# Editing a minibinder against a DUF5753 domain-containing protein

The target was a DUF5753 domain-containing protein from Actinosynnema sp. ALI-1.44.

Target sequence: MVLRKRNPLHIHTLIDEAALRRIIGTRAVMVDQLDHLVEMAKMANVTIQVLPLDLCTPGPYSGTMILLSYPESDEPDSAYVESMAGGETIGDDAVVATLSNVWEDIAAAAPSPQKSIKAIKAIRGEHAGR

Starting binder: GSEEEKERKEHKEEFKEILEEIEKNGDPDSPEIKEMRALASDESTDDAELKRILLALLRLAFLQPDVLPIAFDFIEKLIKFFAS

Every structure and binding outcome here was computed, and none was measured.

## L68S and S84N

The first mutant carried L68S and S84N, and predicted binding rose. Binder L68, in helix 4, had lain against target Q33, H36, L37 and M40, whereas serine only grazed Q33. Neighbouring binder P69 also loosened its hold on target D32 and H36, while binder L63 picked up target Y80. At the binder's C-terminus, serine and asparagine alike just brushed target R6. The contacts did not explain the gain, but the leucine was evidently dispensable. This mutant became the parent.

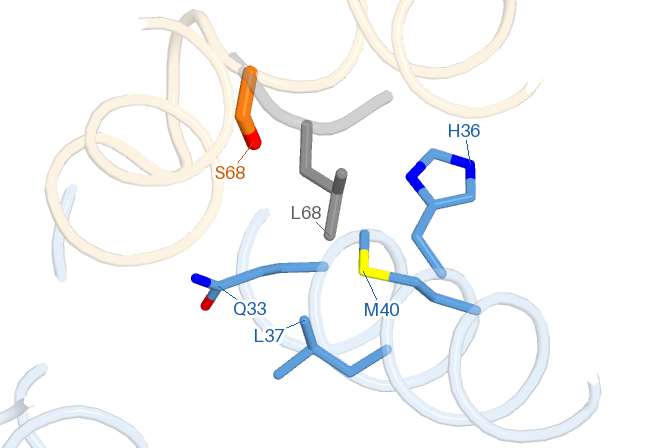
L68S beside target Q33, H36, L37 and M40, with the old side chain gray, the new one orange and target residues blue. The close-ups each come from a single predicted structure, whose polar contacts are dashed; the description keeps to bonds found in a majority of the models.

## L55V and A61Q

The binder bearing L55V and A61Q was predicted to perform like the parent. In helix 3, L55 had reached I66, L68 and Y80 on the target's strands; the shorter valine kept only Y80. Q61 gave up alanine's backbone hydrogen bond to target Q33, but leaned on that residue and hydrogen-bonded to target H36. Gains and losses may have cancelled, and neither edit was kept.

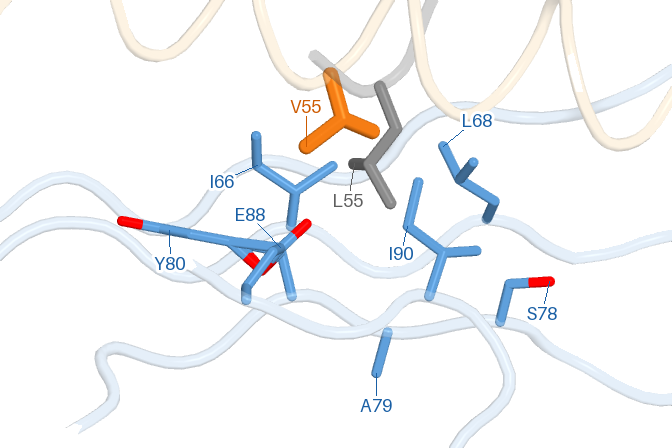
L55V near target I66, L68 and Y80.

## L58M and P65V

With L58M and P65V, the modelled complex seemed far more loosely bound. Binder L58, in helix 3, had sat among target I11, M40 and I66, and methionine lost M40. Binder P65, in the loop before helix 4, had touched target I24, M30 and Q33, and valine retained only I24. Both replacements were hydrophobic, so shape, or the loss of proline's backbone restraint, probably mattered. The parent stayed.

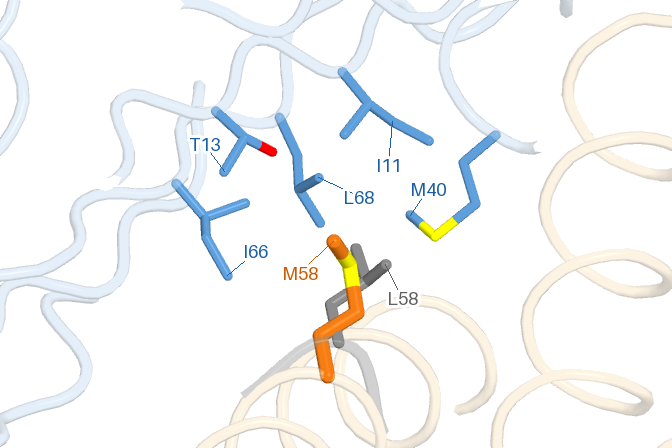
L58M among target I11, M40 and I66.

## P65H and I75V

Pairing P65H with I75V sent predicted binding sharply down. The mutant had no reliable placement on the target, so its contacts could not be read. Binder I75, in helix 4, had only skimmed target M40. That made the proline the likelier loss, since a bulky, polar histidine could neither mimic its ring nor stiffen the loop. Both edits were dropped.

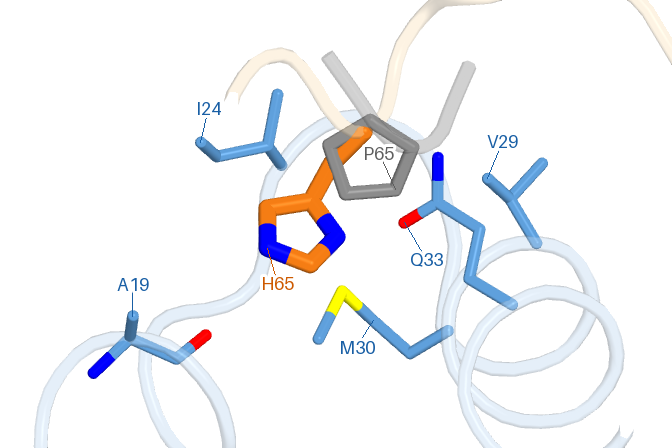
P65H near target I24, M30 and Q33.

## R59A and A83G

The mutant with R59A and A83G matched the parent in predicted binding. Binder R59, in helix 3, had rested on target Y80 and hydrogen-bonded to target T89; alanine kept just the Y80 contact. At the end of helix 4, glycine weakened A83's contact with target N45. New contacts, from binder E32 to target Y80 and binder L55 to target S78 and A79, may have compensated. The parent was retained.

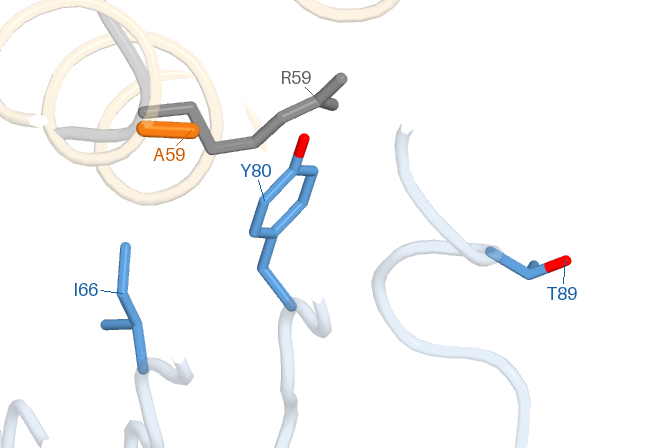
R59A beside target Y80 and T89.

## I79Y and A83H

With I79Y and A83H, the complex was predicted to be much weaker, and no dependable pose emerged. Binder I79, in helix 4, had nestled among target I11, M40, M43 and V46, with a backbone hydrogen bond to N45, the residue that binder A83 also touched. Either new ring could have crowded this spot, and neither was kept.

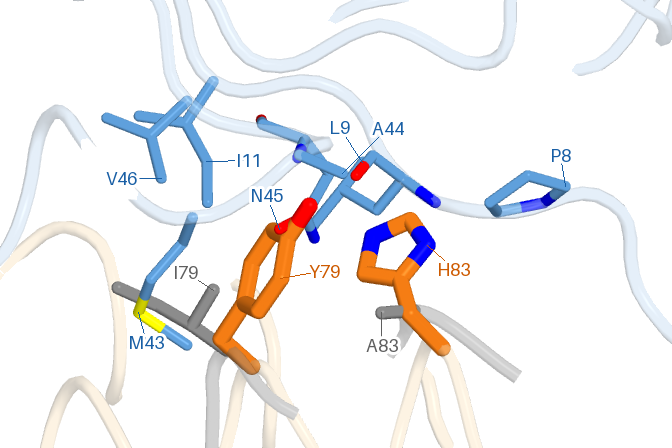
I79Y and A83H laid onto the parent's pose, near target I11, M43, N45 and V46.

## R59L and F82S

Next came R59L with F82S, and modelled binding fell steeply, leaving the pose uncertain. Binder F82, late in helix 4, had lain against target L9 and shared a backbone hydrogen bond with it. Leucine at 59 could not hydrogen-bond to target T89, but neither could the tolerated alanine, so suspicion fell on the missing phenyl ring. The pair was discarded.

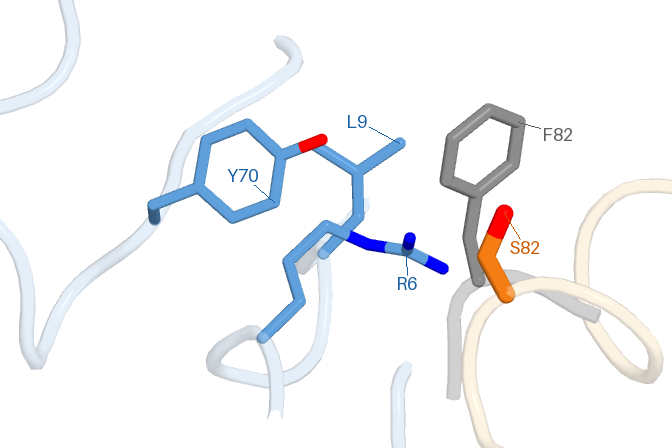
F82S laid onto the parent's pose, near target R6, L9 and Y70.

## L55D and L63W

The binder bearing L55D and L63W fell far short of the parent in the predictions and found no convincing pose. Both helix 3 leucines had touched target Y80, and L55 also met target I66 and L68. Burying aspartate against those nonpolar side chains would likely be costly, though tryptophan's bulk could also have interfered. Neither edit survived.

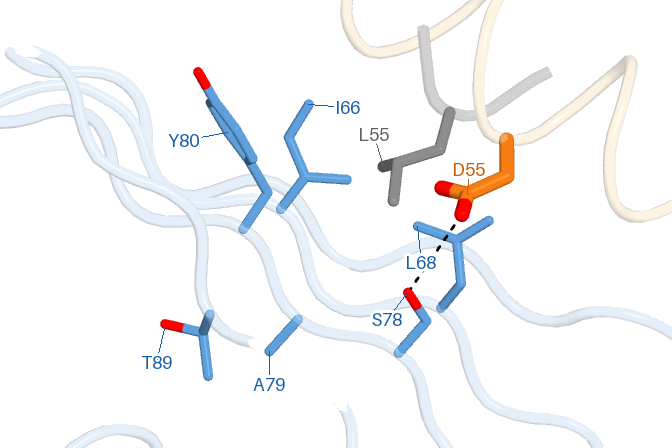
L55D facing target I66, L68 and Y80.

## E20K and K51A

With E20K and K51A, the modelled complex seemed just as tightly bound. Position 20, in binder helix 1, made no lasting target contact with either charge. Binder K51, in helix 3, had leaned on target L9, while alanine only brushed L9, L68 and Y70; binder L54 gained target I11. The lysine appeared nonessential, but the parent stayed.

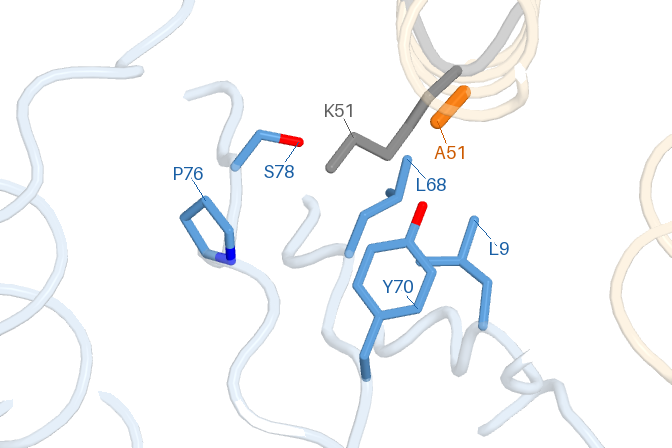
K51A near target L9, L68 and Y70.

## L63M and I79L

Combining L63M with I79L lowered predicted binding. Binder residue 63 moved from target Y80 to E82, a carboxylate that methionine could not pair with, and binder R59 lost its hydrogen bond to target T89. L79 kept all of isoleucine's partners, so any cost of its different branching did not show in the contacts. Both edits were left behind.

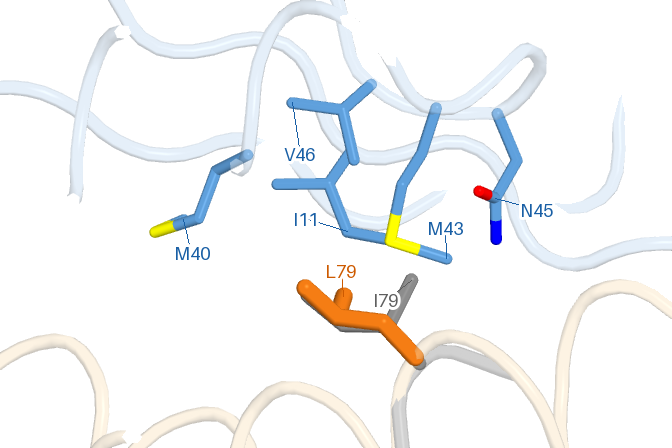
I79L among target I11, M40, M43, N45 and V46.

## L58I and F82Y

The mutant carrying L58I and F82Y was predicted to bind far worse than the parent. Y82 preserved both interactions with target L9, but I58 lost target I11 and M40, keeping only I66. Binder F62, L63 and P65 also shed contacts. As with methionine earlier, replacing L58 came with the loss of M40, suggesting that leucine's shape suited this hollow. The parent was unchanged.

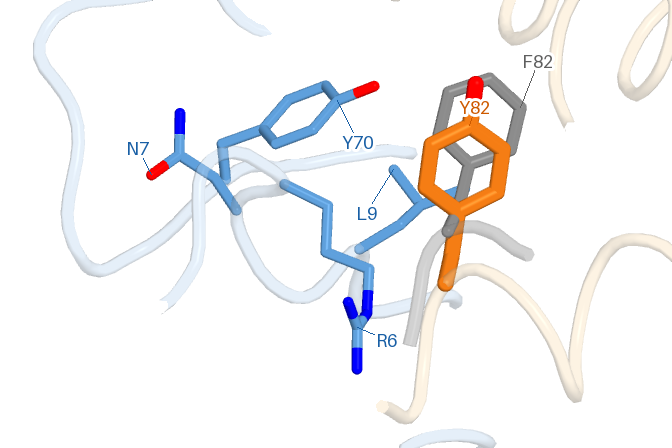
F82Y near target R6, L9 and Y70.

## F62I and F81M

With F62I and F81M, the predicted complex looked looser. Binder F62, in helix 3, had spanned target T13, I15, L37, T64 and I66. Isoleucine lost T13 and L37 despite adding a backbone hydrogen bond to target Q33, and probably underfilled the pocket. In helix 4, M81 lacked F81's backbone hydrogen bond to target R6, and binder I79 lost its own to target N45. Neither edit was adopted.

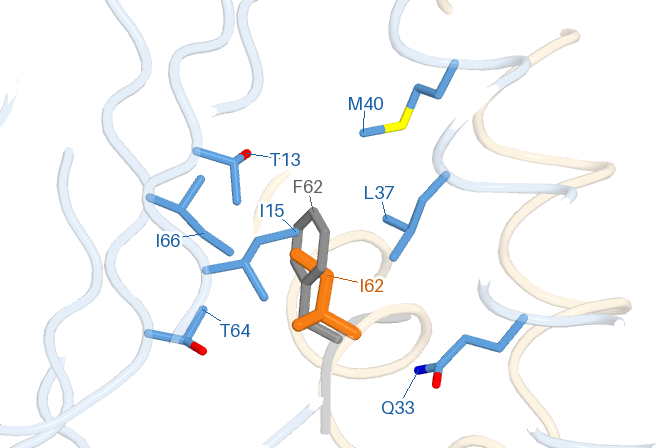
F62I among target T13, I15, L37, T64 and I66.

## G1S and R59S

When G1S accompanied R59S, modelled binding dropped. The binder's N-terminal residue had no persistent target contact either way. S59 kept target Y80 but lost the hydrogen bond to T89, just as the tolerated alanine had, so that loss alone did not explain the result. Serine's weaker preference for helices may have contributed. The parent stayed.

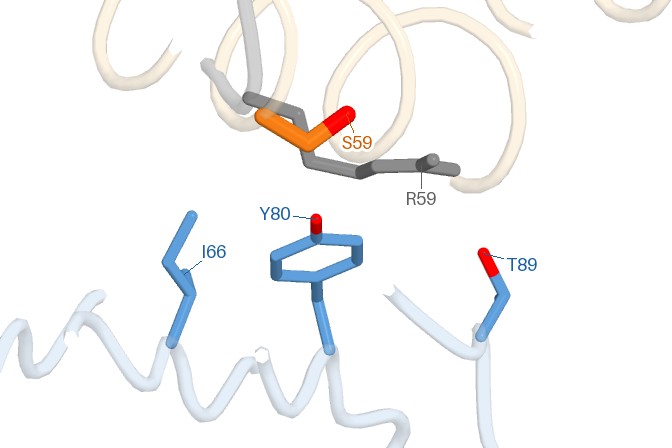
R59S beside target Y80 and T89.

## A61T and F82L

The binder bearing A61T and F82L badly underperformed the parent in predicted binding. T61 kept the backbone hydrogen bond to target Q33, and L82 kept both interactions with target L9. Elsewhere, however, binder L63, P65 and I79 lost their links to target Y80, M30 and N45, respectively. A beta-branched threonine in helix 3 or the smaller side chain at 82 may have shifted the fit. Both were rejected.

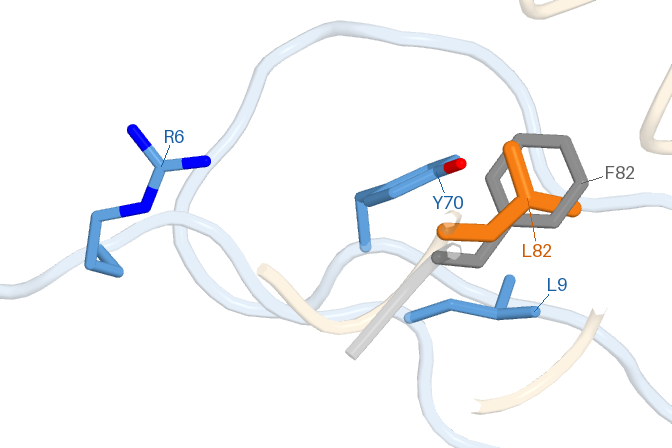
F82L near target R6, L9 and Y70.

## F82Y and A83L

With F82Y and A83L, the complex again seemed more loosely bound in the model. Y82 held on to target L9, and L83 reached target A44 as well as N45, while binder L63 lost target Y80. The added contact brought no net benefit, and the cause of the decline was unclear. The pair was not carried forward.

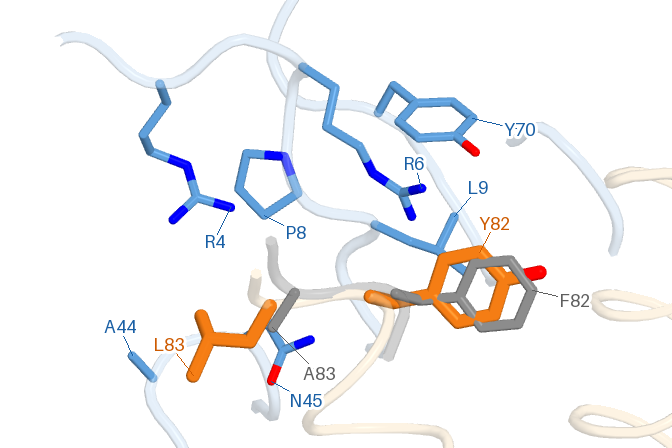
F82Y and A83L near target L9, A44 and N45.

## L63K and P69D

Introducing L63K and P69D raised predicted binding. Binder K63 traded leucine's contact with target Y80 for a salt bridge to target E82, which methionine had reached but could not complement. Early in helix 4, P69 had only grazed target H36, whereas aspartate hydrogen-bonded to it, despite lying near the like-charged target D32. Binder E35 took over from R59 in hydrogen-bonding to target T89. The new polar pairings plausibly drove the gain, though their shares could not be separated. Both edits were kept.

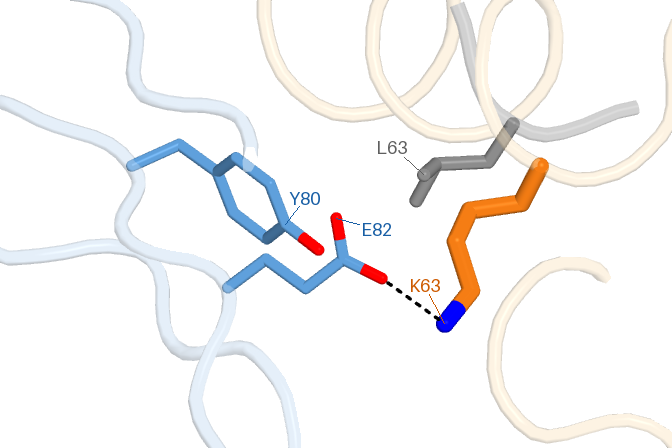
L63K beside target Y80 and E82.

## The resulting design

The best design combined L63K, L68S, P69D and S84N. It was predicted to bind far better than the starting binder, with a confidently modelled interface.

Final binder: GSEEEKERKEHKEEFKEILEEIEKNGDPDSPEIKEMRALASDESTDDAELKRILLALLRLAFKQPDVSDIAFDFIEKLIKFFAN

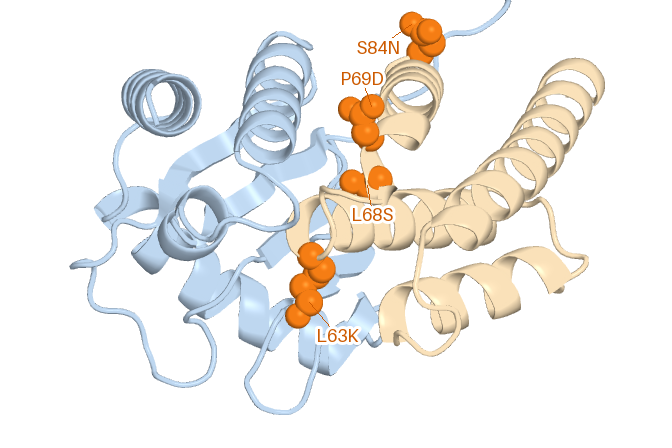
The final complex, with the target pale blue, the binder pale orange and side chains that differ from the start as orange spheres.

## What this target wants

The predictions favored a closely fitted hydrophobic core, although paired edits made each position's role an inference. On binder helix 3, that meant a nonpolar residue at 55 facing target I66 and L68, leucine at 58 against target M40 and I66, and phenylalanine at 62 reaching target T13, I15 and L37. Proline suited the loop at 65, beside target I24 and Q33. On helix 4, F72 remained against target H36 and M40, isoleucine was preferred at 79 among target I11, M43 and V46, and phenylalanine at 82 against target L9.

Around that core, the predictions favored polar side chains: lysine at binder 63 for target E82, aspartate at 69 for target H36, and a small serine at 68. They argued against a charge at 55, added bulk at 79 or 83, and replacing L58, F62, P65 or F82, even with chemically similar residues.